# Mutational analysis of a minibinder against the methyltransferase CheR2

The binder covers a surface of the chemotaxis protein methyltransferase CheR2 where helices and loops place hydrophobic side chains beside several arginines and acidic residues. The binder is an 85-residue miniprotein. None of its variants has been made or tested, and all structures and binding effects are predictions.

Target sequence: MAFTYFFRDMHTLELIIKHVVPYIAGRSKVRVWDAGCAMGPEPYSLAMLFAENLGHFAFRNFHIDATDLDASNQFGKSICEGVYKEDALRRIPRDYFKKYFQPDGMSGCFKINELIRSKVFYQRHDLLSLQPVGYGFSLVLCKNVLLHFQPSERIEVIKMFHGALAPGGYFAMEQTQKMPQEIEHLFEQVTSDGQLFRKSV

Starting binder sequence: QNHVSPENKEFIKRLEKLQDRMRDGEKDDKFEKDLRDLLDEIQEKKGISGSKLMKAFEASKSGNKLKEIIVLEQFENVIQQLKAQ

In silico complex, binder last:
């Protein structure tokens, strides 16, 4: 997954904010796993939305583990630097742009500021290893990745995500994906108009 | 494979100007007409639908920040389709 952009699939992001923010309001530690983070716009978009929708205390303890297979080993530098050309930032509302970005020494380039950048921790990771990058996640987001897997692989990856979630935690995937019937019992779909699920068992 | 025709480059430039006008706070009837006229021309000449963008714009009139982000996303969706042609 090489192509992405800031605030891709706002319908799903809107549902995440609506359902996940109330869930994490009472937690002292908020961990998110963004599986398939590509060049970084997705985890940074998520971090900005949580920054705008969480209280100061909850956001202080907020972290995103951003992972990608990154077979060519090209994404880590981009994500860690957080530098983007201006034309890649046109989806960002002007007030968010002013708040969360600053000029980078090159003309026409901007860097996401430290408040947001410090919340995203990148590592290369193969989902087919079936080894989670951690446990106790309040949210696992995996968009535009599962379509590349065989059906049996998809089931096993989603089961791994289920095991990595905290009790009552959420799993989200792209709107065109659906939960395999074999594992539907592991989740409760929280809305009819999106692929957002809550861990049920 | 990533080359963009001169006509599509011009459409992209016009879309970016409207996107900037919206980011600067324009959402009156004149802006809406300018947006609709441009999207109609793009659909006629390139077959790319602007209906999702217009629908998002109508929903954004309430002033909700998340709805504004959706409009900006829909601008980019049209721009990317022009780039892929």
């Amino acid at each position: 997954m090489a192509f992405t952009y800031f605030f891709r699939d706002m319908h799903t992001l809107e549902l995440i904010i609506k359902h996940v923010v109330p869930y994490i309001a009472g937690r002292s530690k908020v961990r998110v796993w963004d599986a398939g983070c590509a060049m970084g716009p997705e985890p940074y978009s998520l971090a900005m939305l949580f920054a705008e929708n969480l209280g100061h205390f909850a956001f202080r303890n907020f972290h995103i583990d951003a992972t990608d297979l990154d077979a060519s080993n090209q994404f880590g530098k981009s994500i860690c630097e957080g530098v983007y050309k201006e034309d890649a930032l046109r989806r960002i509302p002007r007030d968010y742009f002013k708040k969360y970005f600053q000029p980078d020494g090159m003309s026409g380039c901007f860097k996401i500021n430290e408040l947001i950048r410090s919340k995203v921790f990148y590592q290369r990771h193969d989902l087919l290893s079936l080894q989670p990058v951690g446990y106790g996640f309040s949210l696992v987001l995996c968009k535009n990745v599962l379509l590349h897997f065989q059906p049996s692989e998809r089931i096993e990856v989603i089961k791994m995500f289920h095991g990595a979630l905290a009790p009552g935690g959420y799993f989200a995937m792209e709107q065109t994906q659906k939960m395999p019937q074999e594992i539907e019992h592991l989740f409760e779909q929280v809305t009819s108009d999106g692929q957002l699920f809550r861990k049920s068992v | 494979q990533n080359h963009v025709s001169p006509e599509n480059k011009e459409f992209i430039k016009r879309l970016e100007k409207l996107q900037d006008r919206m980011r600067d706070g324009e959402k009156d009837d004149k802006f809406e007409k300018d947006l609709r006229d441009l999207l109609d021309e793009i659909q006629e000449k390139k077959g790319i639908s602007g209906s999702k963008l217009m629908k998002a714009f109508e929903a954004s009139k309430s002033g909700n920040k998340l709805k504004e982000i959706i409009v900006l996303e829909q601008f980019e969706n049209v721009i990317q389709q022009l780039k892929a042609q």

Helix 1 of the binder faces target Arg90 and Arg94. Helix 4 lies across target Phe7, Met10 and Pro93 and reaches Glu14, Arg91 and Asp95.

## Round 1: E16K

Binder Glu16, in helix 1, rests against target Arg90 and makes a backbone hydrogen bond with it. E16K makes predicted binding stronger and enters the working design. Lys16 keeps both contacts and adds a salt bridge to target Asp87, the likely source of the gain. Binder Glu73 also gains a hydrogen bond to target Tyr5.

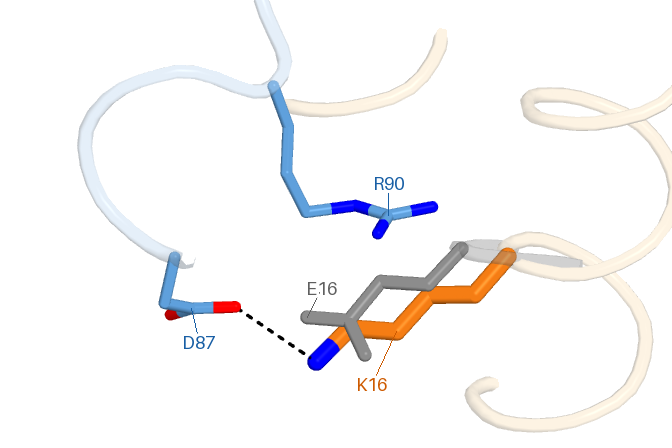
E16K is shown near target Asp87 and Arg90, with the old side chain gray, the new one orange and target residues blue. Dashes in these pictures mark polar contacts in a single prediction; the text counts only contacts that most of the models share.

## Round 2: R23Y

Binder Arg23, in helix 1, lies against target Arg90 and Arg94 despite their like charge, and hydrogen-bonds to the Ile92 backbone. With R23Y, the binder is predicted to underperform the working design by a wide margin. The variant cannot be placed reliably, but tyrosine may be unable to reproduce the bond to the backbone.

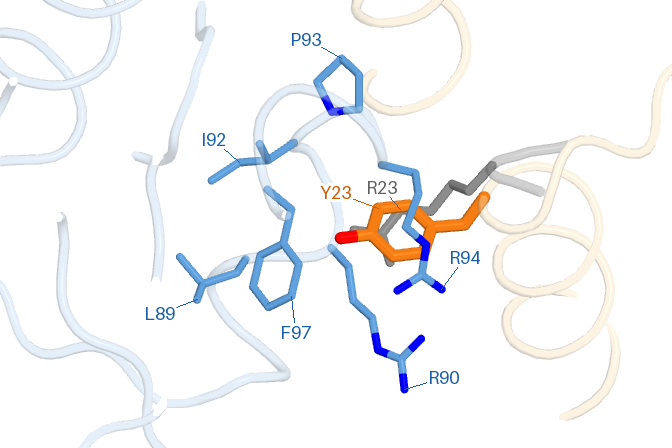
R23Y is shown with target Arg90, Ile92 and Arg94.

## Round 3: E76K

Binder Glu76, in helix 4, forms salt bridges with target Arg90 and Arg91. Relative to the working design, E76K makes the modelled interaction much weaker. The new contacts are uncertain, although repulsion between lysine and the arginines is a plausible cause.

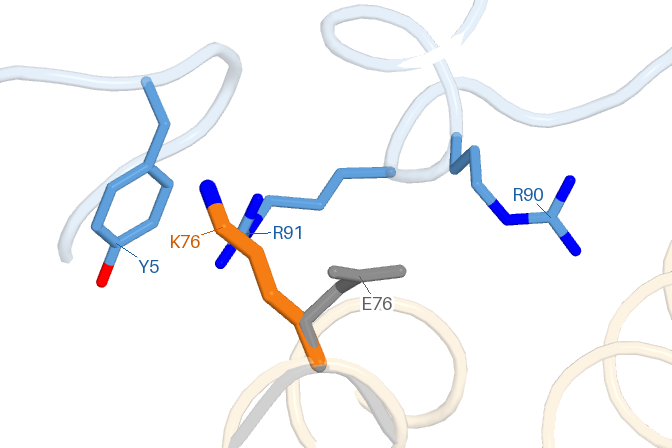
E76K is overlaid on the earlier design's pose, near target Tyr5, Arg90 and Arg91.

## Round 4: K65R

Binder Lys65, in helix 4, touches target Pro93 and Tyr96 and pairs with Asp95. K65R lowers predicted affinity, so lysine stays. The positive charge is conserved, and without a dependable model of the complex the loss is unexplained.

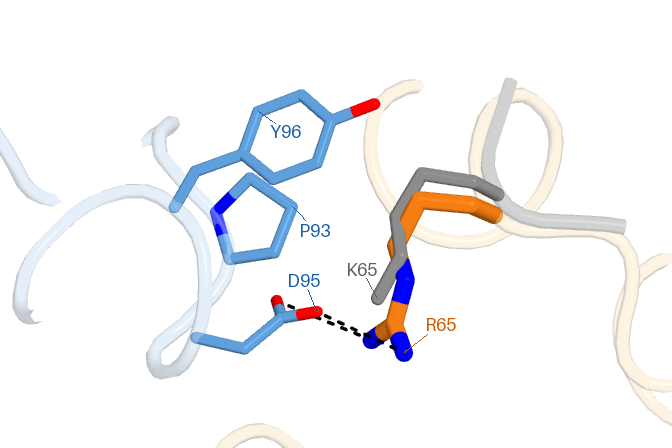
K65R is shown with target Pro93, Asp95 and Tyr96.

## Round 5: I69W

Binder Ile69, in helix 4, sits on the hydrophobic patch formed by target Phe7, Met10 and Pro93. Adding I69W is expected to weaken binding, and it is not kept. No trustworthy placement emerges; the fused rings of tryptophan may be too bulky for this site.

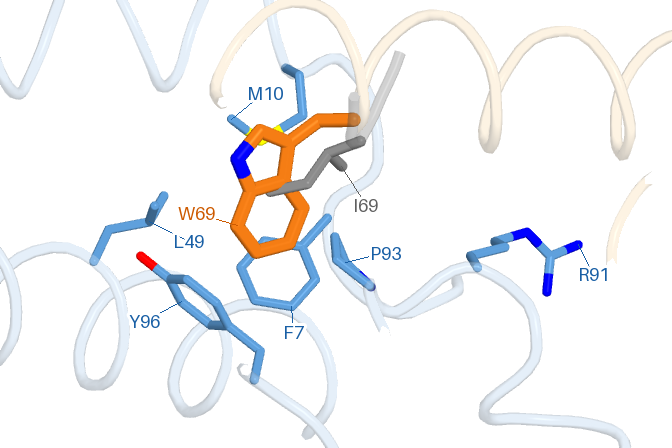
I69W is shown among target Phe7, Met10, Pro93 and Tyr96.

## Round 6: R23P

R23P replaces the binder arginine that bonds to the backbone of target Ile92. The mutation makes computed binding weaker. Its binding geometry is unresolved, but proline cannot donate that hydrogen bond and may also distort helix 1.

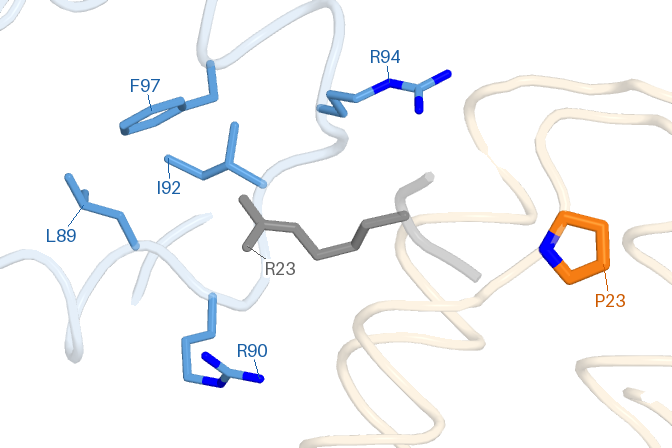
R23P is overlaid on the earlier design's pose, beside target Arg90, Ile92 and Arg94.

## Round 7: K16E and D20E

In binder helix 1, Lys16 pairs with target Asp87, and Asp20 pairs with target Arg90. With K16E and D20E together, the binder is predicted to underperform the working design. The model is too uncertain to show new contacts. Losing the Asp87 salt bridge probably contributes, but the effect of D20E cannot be separated.

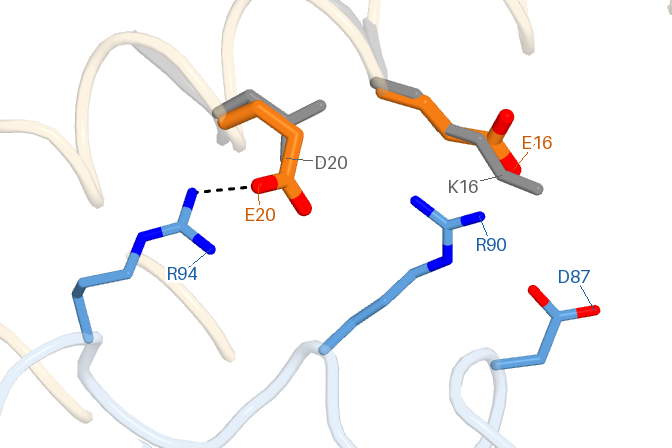
K16E and D20E are shown with target Asp87, Arg90 and Arg94.

## Round 8: R23D

R23D puts a negative charge where binder Arg23 meets target Arg90, Ile92 and Arg94. Relative to the working design, which still carries only E16K, the predicted interaction is weaker. Asp23 finds no stable partner, the binder shifts, and its Lys16 loses target Asp87 and Arg90. Binder Leu66 now reaches target Phe7, Pro93 and Tyr96. Arginine's length and hydrogen bonding appear to matter more here than complementary charge.

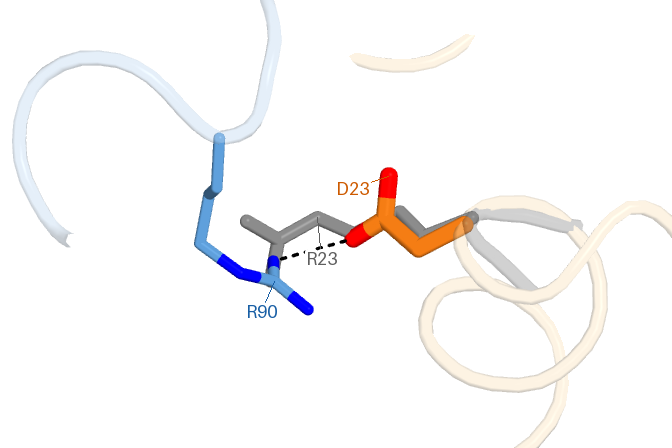
R23D is shown near target Arg90, with the old binder overlaid on the new pose.

## Round 9: I69F and I70H

In binder helix 4, Ile69 contacts target Phe7, Met10 and Pro93, while its neighbour Ile70 contacts Met10. Together, I69F and I70H raise predicted affinity, and both join the working design. Phe69 keeps the earlier partners and adds target Tyr96, while His70 stays against Met10. Binder Glu68 now lies near the like-charged target Asp95. The phenyl ring may cover the hydrophobic patch more fully, although neither mutation is assessed alone.

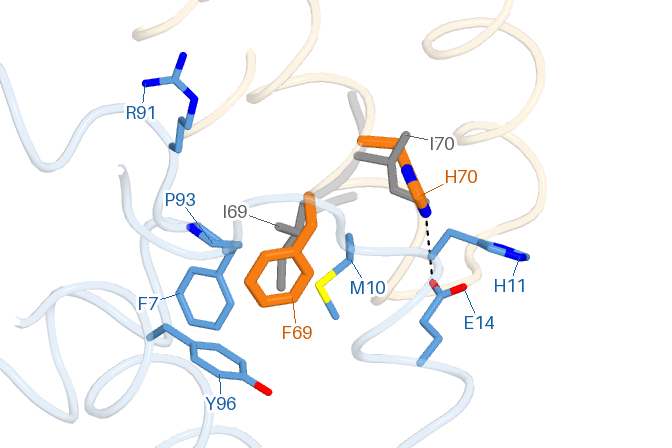
I69F and I70H are shown with target Phe7, Met10, Pro93 and Tyr96.

## Round 10: K65L

Binder Lys65 still lies against target Pro93 and Tyr96 and pairs with Asp95. Adding K65L is expected to make binding weaker, so lysine is retained. Leu65 preserves the packing but loses the salt bridge, and binder Glu73 loses its bond to target Tyr5. Since arginine also fares worse, both the charge and the shape of lysine seem to count at this stage.

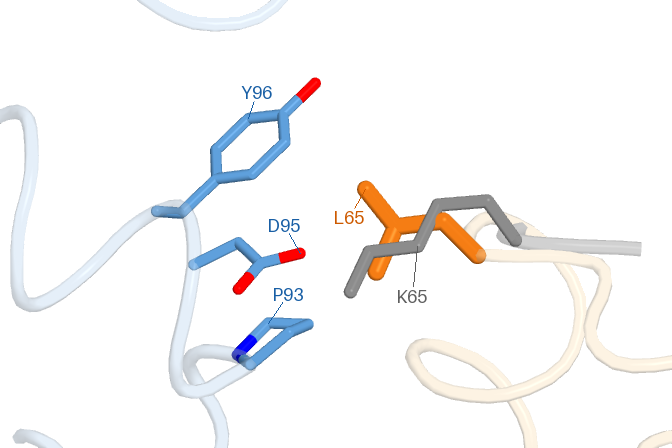
K65L is shown with target Pro93, Asp95 and Tyr96.

## Round 11: H70D

Binder His70 rests on target Met10. H70D makes predicted binding stronger and is carried forward. Asp70 only grazes Met10 and gains no partner, so the contacts do not explain the improvement.

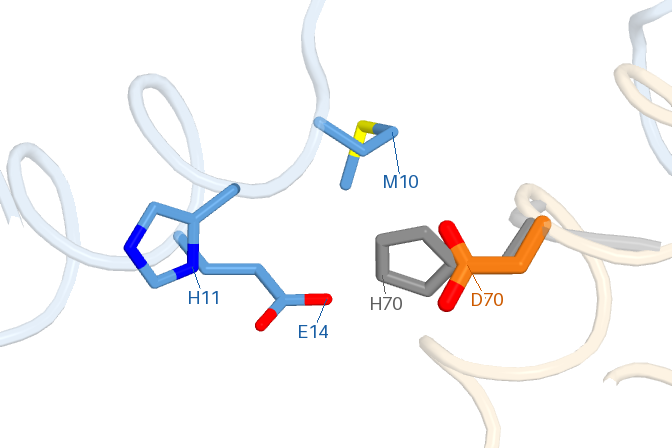
H70D is shown with target Met10, His11 and Glu14.

## Round 12: K16E

K16E, now on its own, restores glutamate where binder Lys16 engages target Asp87 and Arg90. The variant is predicted to fall far short of the working design. Glu16 still touches Arg90 but loses the backbone hydrogen bond and the Asp87 salt bridge. Binder Gln19 and Glu76 also lose their polar contacts with Arg90, which suggests that pairing with Asp87 steadies the surrounding network.

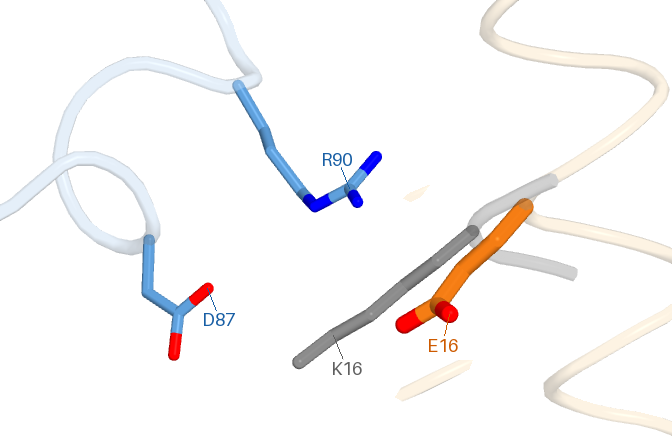
K16E is shown with target Asp87 and Arg90.

## Round 13: L66G

Binder Leu66, in helix 4, leans on target Glu14. Relative to the working design, L66G makes the computed interaction weaker. Gly66 scarcely reaches Glu14. Removing the side chain probably costs packing, and glycine may also loosen the helix.

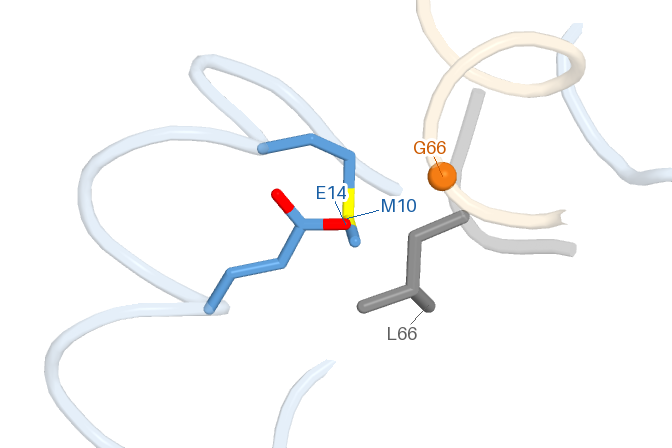
L66G is shown with target Met10 and Glu14.

## Round 14: E68R

Binder Glu68, in helix 4, touches target Pro93 and sits close to the negative charge of Asp95. E68R greatly raises predicted affinity and joins the working design. Arg68 keeps the Pro93 contact and takes over the Asp95 salt bridge from binder Lys65. Turning repulsion into attraction is the likely reason for the gain.

Elsewhere, binder Arg23 gains packing against target Arg90 and a backbone-to-backbone hydrogen bond with Arg94. Binder Asn64 bonds to target Glu14, while binder Glu76 loses its salt bridge to target Arg91.

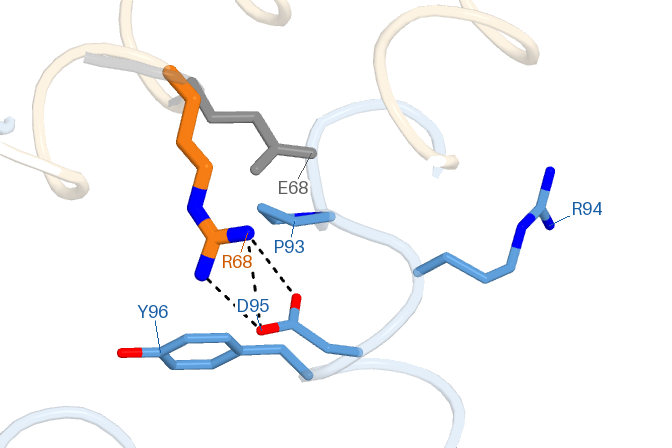
E68R is shown with target Pro93, Arg94, Asp95 and Tyr96.

## Round 15: R23M

Binder Arg23 now hydrogen-bonds to the target backbone at Leu89, Ile92 and Arg94. Adding R23M is expected to make binding much weaker, and arginine stays. Met23 lies against target Pro93 and Arg94 but makes none of those bonds, and binder Lys16 loses its backbone bond to Arg90. A long side chain without arginine's hydrogen-bond donors appears insufficient.

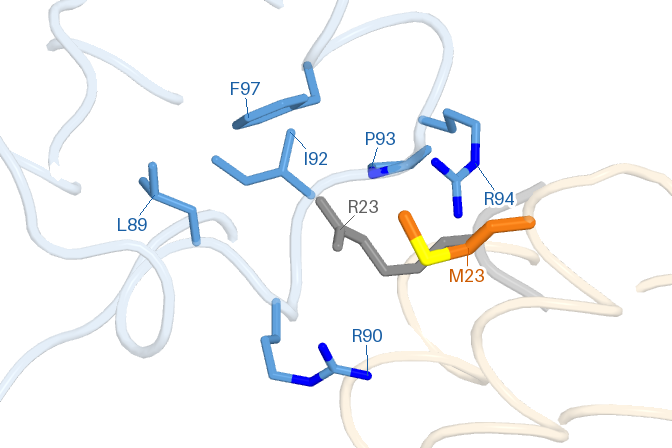
R23M is shown with target Leu89, Ile92, Pro93 and Arg94.

## Final design: E16K, E68R, I69F and I70D

The best design overall comes from round 14. It is predicted to bind far better than the starting binder, and its interface is modelled with confidence.

Final binder sequence: QNHVSPENKEFIKRLKKLQDRMRDGEKDDKFEKDLRDLLDEIQEKKGISGSKLMKAFEASKSGNKLKRFDVLEQFENVIQQLKAQ

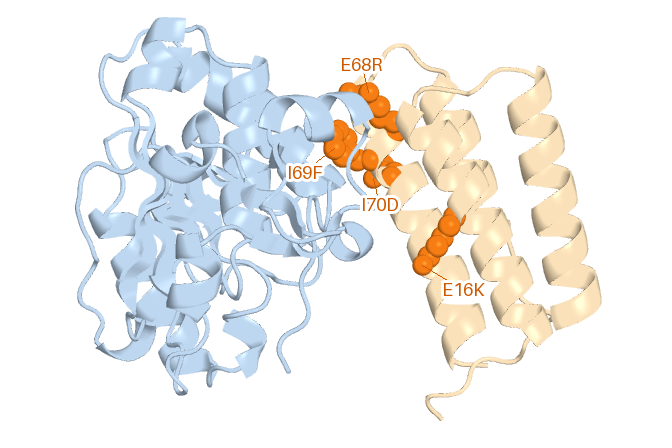
The final complex is shown with the target pale blue, the binder pale orange and the side chains that differ from the start as orange spheres.

## What this target wants from a binder

On helix 1, the predictions favor lysine at 16 to pair with target Asp87, and arginine at 23 to bond to the target backbone at Leu89 and Ile92. Binder Gln19, Asp20 and Asp24 supply polar and acidic partners for target Arg90 and Arg94.

On helix 4, they favor arginine at 68 opposite target Asp95, and glutamate at 76 beside target Arg90 and Arg91. Binder Leu66, Phe69 and Leu72 provide the hydrophobic packing, although the benefit of Phe69 is not isolated. Aspartate is preferred to histidine at 70 for unclear reasons. Lysine is preferred to arginine or leucine at 65, at least before Arg68 takes over its salt bridge.

The predictions disfavor glutamate at 16 or 68, lysine at 76, tryptophan at 69 and glycine at 66. They also disfavor replacing binder Arg23 with tyrosine, proline, aspartate or methionine, even though it sits among the target's positive charges.